Mutating a nanobody against a DUF3892 protein

The target is a DUF3892 domain-containing protein from Microbacteriaceae.

Target sequence: MADYAVTGVTKDDDGDIVEVCGPWGKVSLVTAVQLLRIGSTFYVPLKNNRRADITEVRGTNRPYLRTNWDGTTKNNLEELDPC

Starting nanobody, numbered sequentially along the chain: QVQLQESGGGLVQAGGSLRLSCAASGGTSSIYLMAWFRQAPGKAREFAAGIIYEDSFLDYEDSVKGRFTISRDNAKNTMYLQMNSLKPEDTAVYYCAAYASTTGNLDDLLNVEIYWGKGTQVTVSS

Every structure and binding outcome below is a computational prediction, not a measurement.

1. Would the L33Q, L109E variant bind weaker or stronger than the reference, the best design so far (here the starting nanobody)? Prediction: Much weaker, most likely. In the reference, the binder's Leu33 (CDR1) rests against target Gln34 and Ile38, while its Leu109 (CDR3) covers target Val30, Val33 and Pro63. The variant has no reliable bound pose. Polar replacements probably suit these largely nonpolar contacts poorly, though neither mutation can be blamed alone.

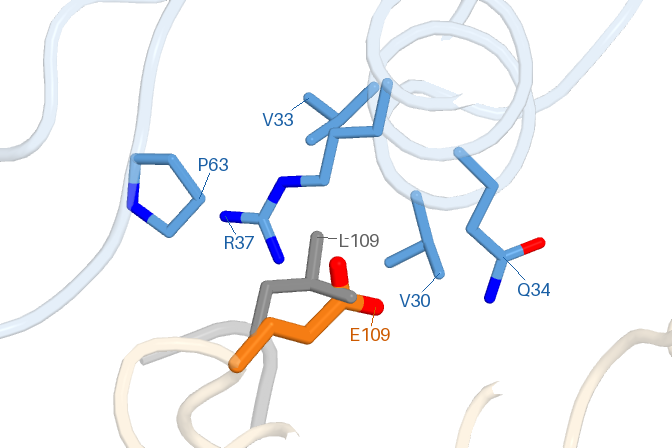
L109E near target Val30, Val33 and Pro63, with the variant overlaid on the earlier pose (old side chain gray, new orange, target residues blue). Here and below, any dashes link polar atoms that lie close in one sampled model; the text goes by what most predictions agree on, which may be fewer bonds.

2. Does Y32G with D107L improve or worsen binding? Prediction: It improves it. The binder's Tyr32 leans on target Gln34, whereas Gly32 hydrogen-bonds to it through the backbone. In CDR3, Asp107 only grazes target Val30, but Leu107 settles against it, a plausible hydrophobic match. Either mutation could be responsible, and both enter the reference.

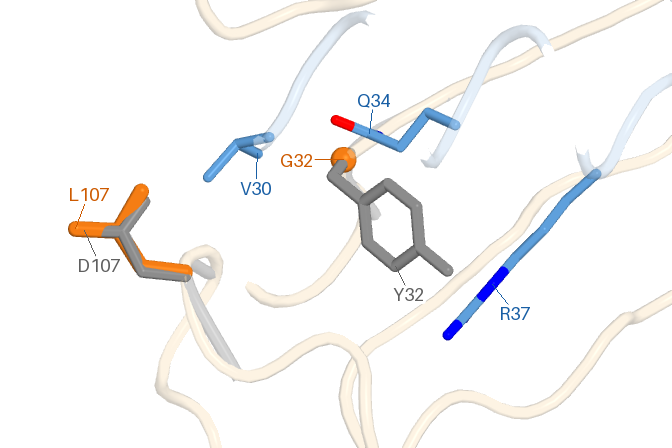
Y32G and D107L with target Val30, Gln34 and Arg37.

3. If we swap in I52F, does the binder hold on any differently? Prediction: Yes, it holds on far better. In CDR2, Ile52 meets Thr31, Gln34 and Leu35 of the target helix. Phe52 keeps these and reaches Ile38, and binder Asp55 gains contact with target Val27 and Ser28. The broad ring probably covers the helix better, outweighing hydrogen bonds lost by binder Gly32 and Glu54. This variant becomes the reference.

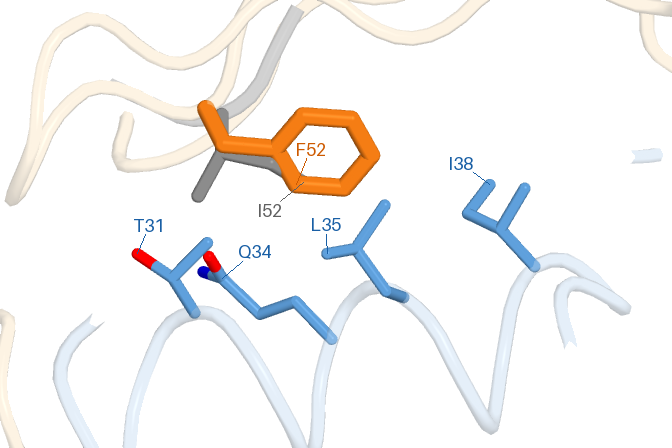
I52F with target Thr31, Gln34, Leu35 and Ile38.

4. Would the L107D variant bind weaker than the reference, or stronger? Prediction: Weaker, most likely. The binder's Leu107 lies against target Val30, while the restored aspartate only brushes Val30 and Arg62. A carboxylate seems ill suited beside valine, which suggests that D107L contributed to the gain in variant 2. Leu107 stays.

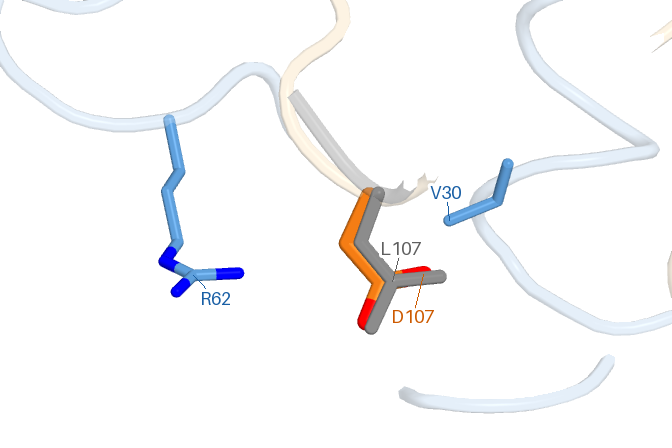
L107D with target Val30 and Arg62.

5. Does F52H with L109G help or hurt binding? Prediction: It hurts. The binder's His52 gains a hydrogen bond to target Gln34 but gives up Ile38. Gly109 loses leucine's contacts with target Val30, Val33, Gln34 and Pro63, along with its backbone hydrogen bond to Arg37. Reduced nonpolar coverage is a likely cause, but the mutations cannot be separated, and neither is kept.

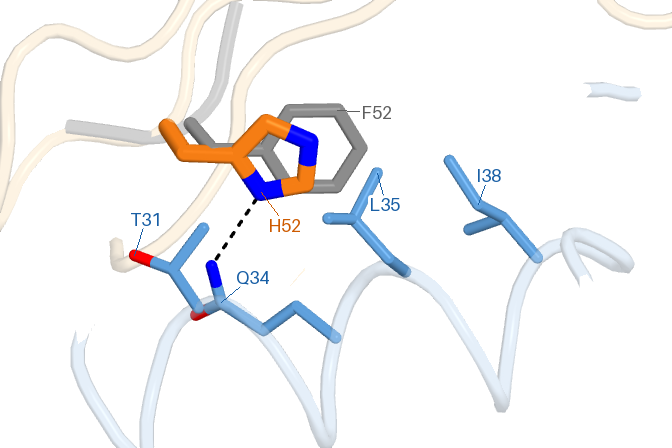
F52H with target Thr31, Gln34, Leu35 and Ile38.

6. With G32S, does the binder grip the target any differently? Prediction: Yes, it grips better. The binder's Gly32 now makes only glancing contact with target Gln34, and Ser32 restores a hydrogen bond there. A small polar residue appears to suit the glutamine's amide. Ser32 is carried forward.

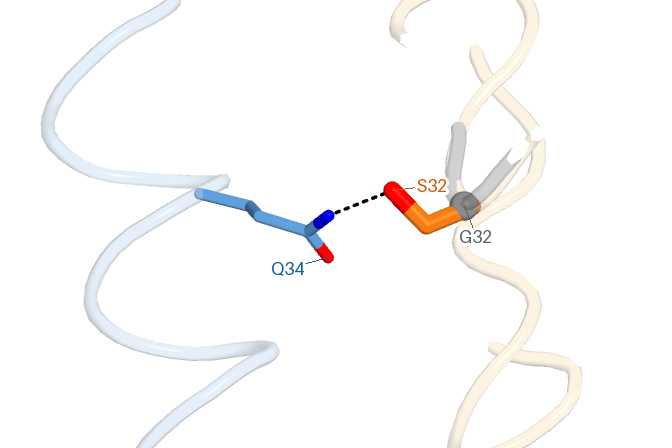
G32S with target Gln34.

7. Would the E54V, L110D variant be a weaker or a stronger binder? Prediction: Stronger, most likely. The binder's Glu54 skims target Ser28 and Thr31, and Val54 skims these and Val30. Its Leu110 is marginally near target Arg58, Thr60 and Asn61, and Asp110 marginally near Arg37. Such faint contacts do not explain the gain. Both mutations join the reference.

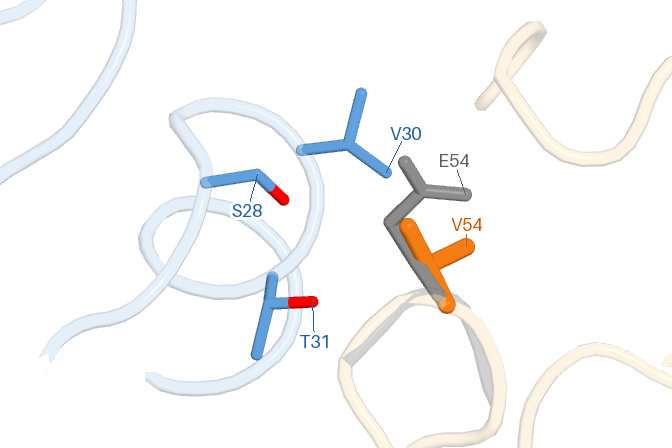
E54V with target Ser28, Val30 and Thr31.

8. Does L109I improve or worsen binding? Prediction: Neither; it looks neutral. Like leucine, the binder's Ile109 covers target Val30, Val33 and Gln34 and hydrogen-bonds to Arg37 through its backbone. It also rests against Arg37, without evident benefit. The two isomers seem interchangeable here, and the reference keeps Leu109.

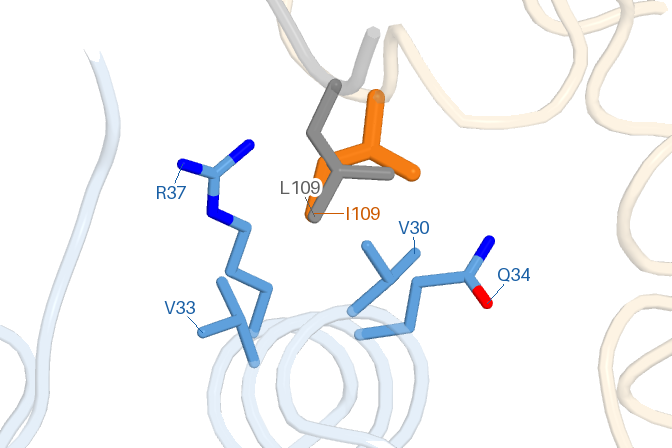
L109I with target Val30, Val33, Gln34 and Arg37.

9. If we swap in L107S and L109F, does the binder's hold change? Prediction: Not really; it is about the same. The binder's Ser107 largely lets go of target Val30. Phe109 keeps Val30, Val33 and the Arg37 bond, trading Gln34 for target Leu29, Arg62 and Pro63. The ring may offset a loss at 107, or both mutations may be harmless. The reference stands.

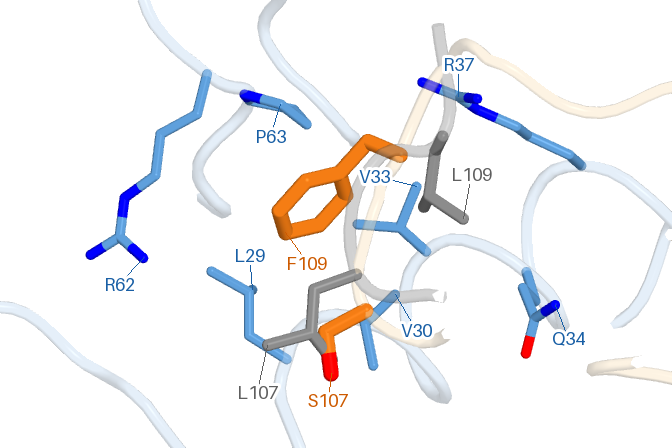
L109F and L107S with target Leu29, Val30, Val33, Arg62 and Pro63.

10. Would the D59Y, L107E variant bind weaker or stronger? Prediction: Weaker, most likely. In CDR2, Asp59 hydrogen-bonds to target Tyr4 and Ser40. Tyr59 exchanges these bonds for one to the target's Ala2 backbone and added contact with Met1 and Ile38, while binder Phe57 loses target Tyr4 and Trp24. Glu107 still meets target Val30 but puts a charge beside it. Either mutation could be costly, and both are dropped.

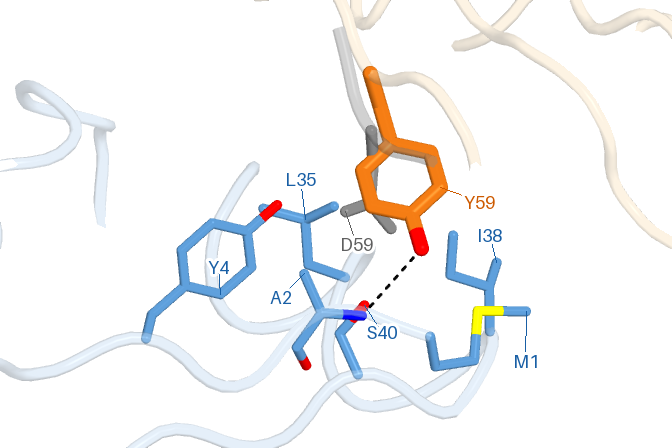
D59Y with target Met1, Ala2, Tyr4, Ile38 and Ser40.

11. Is binding better or worse with Y99V and L109G? Prediction: Far worse. The binder's Tyr99 (CDR3) rests on target Ile38, whereas the shorter Val99 finds no steady contact. Gly109 again abandons target Val30 and Val33 and the Arg37 bond. Uncovering two hydrophobic parts of the helix probably explains the drop, though their shares are unknown. The reference is unchanged.

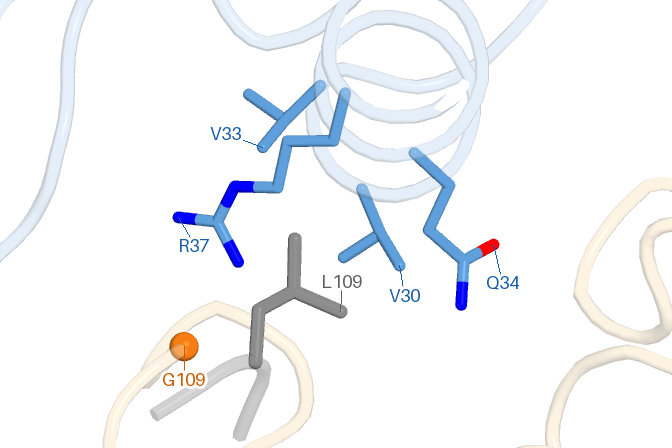
L109G with target Val30, Val33, Gln34 and Arg37.

12. Does swapping in F52I alter the binder's hold? Prediction: Yes, it loses much of it. In this background both side chains touch target Thr31, Gln34 and Leu35, but with isoleucine, binder Phe37 loses target Ile38 and binder Asp55 loses its packing against target Ser28. Together with variant 3, this suggests that the ring fills the site better and helps seat other residues. Phe52 stays.

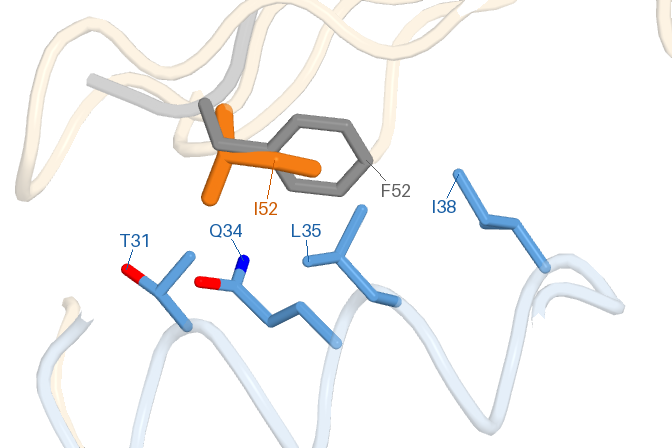
F52I with target Thr31, Gln34, Leu35 and Ile38.

13. Would the L109P variant bind weaker than the reference, or stronger? Prediction: Probably neither; roughly equal. The binder's Pro109 retains target Val30 and Val33 and trades Gln34 for contact with Arg37, although binder Leu107 slips off Val30. The backbone bond to Arg37 survives, presumably through the carbonyl, since proline has no amide hydrogen. Nonpolar character seems to matter more here than exact shape. Leu109 remains.

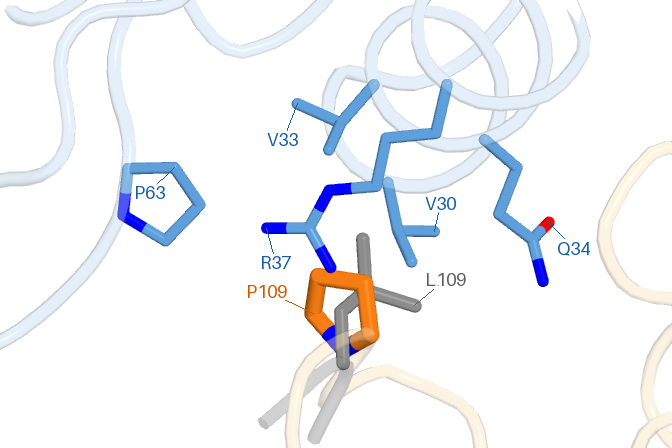
L109P with target Val30, Val33, Gln34 and Arg37.

14. Does S32E with D59R improve or worsen binding? Prediction: It worsens it greatly. The binder's Glu32 loses serine's hydrogen bond to target Gln34. Arg59 still bonds to target Ser40 and reaches Ile38, but loses Tyr4. Binder Phe37 and Tyr99 both come off Ile38, so the long arginine may crowd them out. Neither mutation is isolated, and neither is kept.

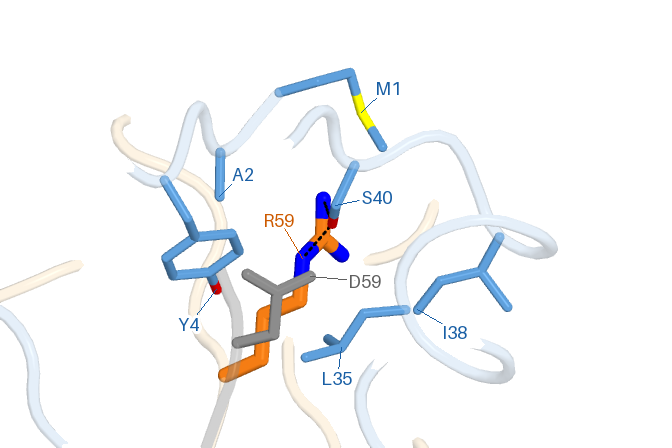
D59R with target Met1, Tyr4, Leu35, Ile38 and Ser40.

15. If we swap in L33Y, does the binder hold on any differently? Prediction: Yes, it holds on far less well. The binder's Leu33 is now only in light contact with target Gln34 and Ile38, yet tyrosine leaves no dependable pose, so the contacts say little about why. Since variant 1 also replaces Leu33 and loses its pose, leucine's size and nonpolar character may help shape the binding surface. It stays.

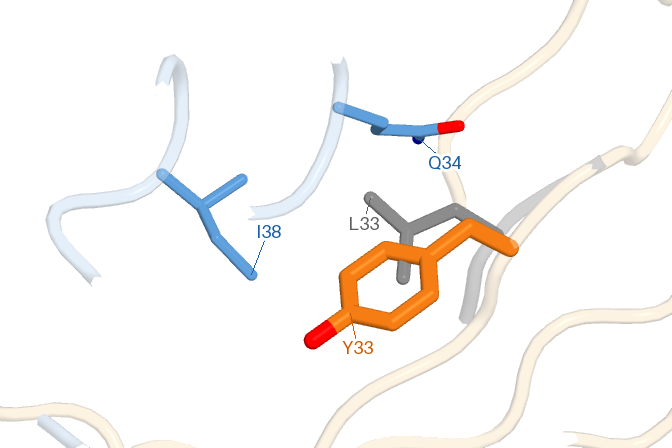
L33Y with target Gln34 and Ile38.

16. Would the L107Y variant bind weaker or stronger? Prediction: Probably neither. The binder's Tyr107 lies against target Val30 just as leucine does, and the larger ring finds no new partner. This position appears to accept different uncharged side chains. The reference keeps Leu107.

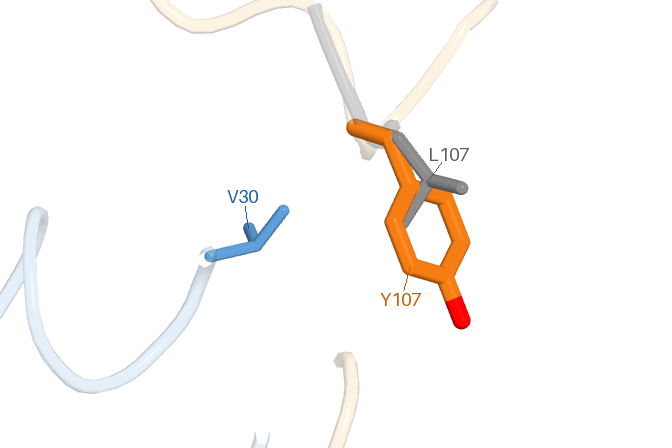
L107Y with target Val30.

17. Does V54Q with D59Y help or hurt binding? Prediction: It hurts. The binder's Gln54 meets target Ser28 and Val30 more fully than valine does. Tyr59 bonds to the target's Met1 backbone but again forfeits the Tyr4 and Ser40 hydrogen bonds, and binder Phe37 and Phe57 lose target Ile38 and Tyr4, respectively. The resemblance to variant 10 points toward D59Y, though it is never tested alone. Both mutations are dropped.

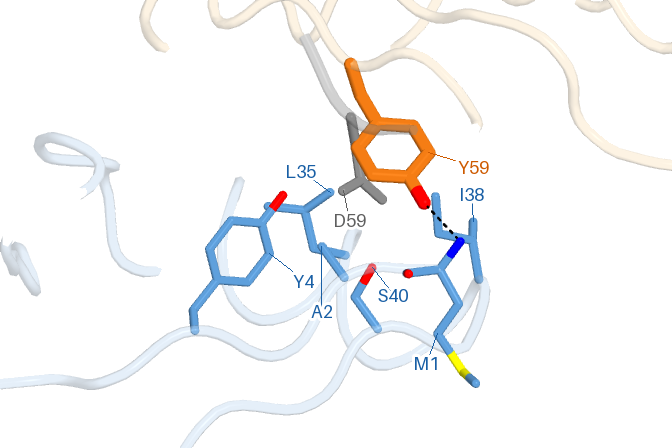
D59Y with target Met1, Tyr4, Leu35, Ile38 and Ser40.

The best design overall is variant 7, which carries Y32S, I52F, E54V, D107L and L110D. It has a confidently modelled interface and is predicted to bind far better than the starting nanobody.

Final sequence: QVQLQESGGGLVQAGGSLRLSCAASGGTSSISLMAWFRQAPGKAREFAAGIFYVDSFLDYEDSVKGRFTISRDNAKNTMYLQMNSLKPEDTAVYYCAAYASTTGNLLDLDNVEIYWGKGTQVTVSS

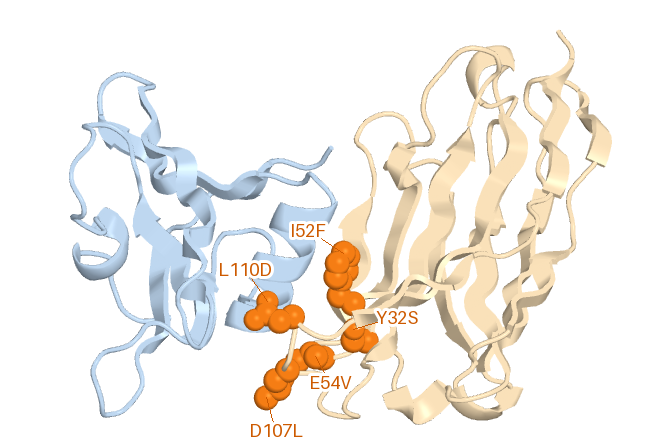
The final complex, with the target pale blue, the binder pale orange and side chains that differ from the start as orange spheres.

The predictions favor a binder that covers the target helix from Val30 to Ile38 with hydrophobic side chains. The clearest preference is for binder Phe52 over target Thr31, Gln34 and Leu35. Binder Phe37, Phe47 and Tyr99 surround target Ile38, and binder Phe57 meets target Tyr4, Trp24, Val27 and Leu35. Against target Val30 and Val33, binder position 109 appears to need a nonpolar side chain and a backbone bond to target Arg37: leucine, isoleucine and proline serve equally, and phenylalanine may too. At 107, leucine or tyrosine suits target Val30.

Polar binder residues complete the modelled interface. Ser32 bonds to target Gln34, Asp55 to Ser28 and Thr31, Asp59 to Tyr4 and Ser40, and Glu61 to the Met1 backbone. Val54 and Asp110 help as a pair, for unclear reasons.

The predictions argue against isoleucine at binder position 52, tyrosine at 33 and aspartate at 107. Less certainly, because the evidence comes from paired mutations, they also disfavor bulky residues at 59, valine at 99, glycine at 109 and glutamate at 32, 107 or 109.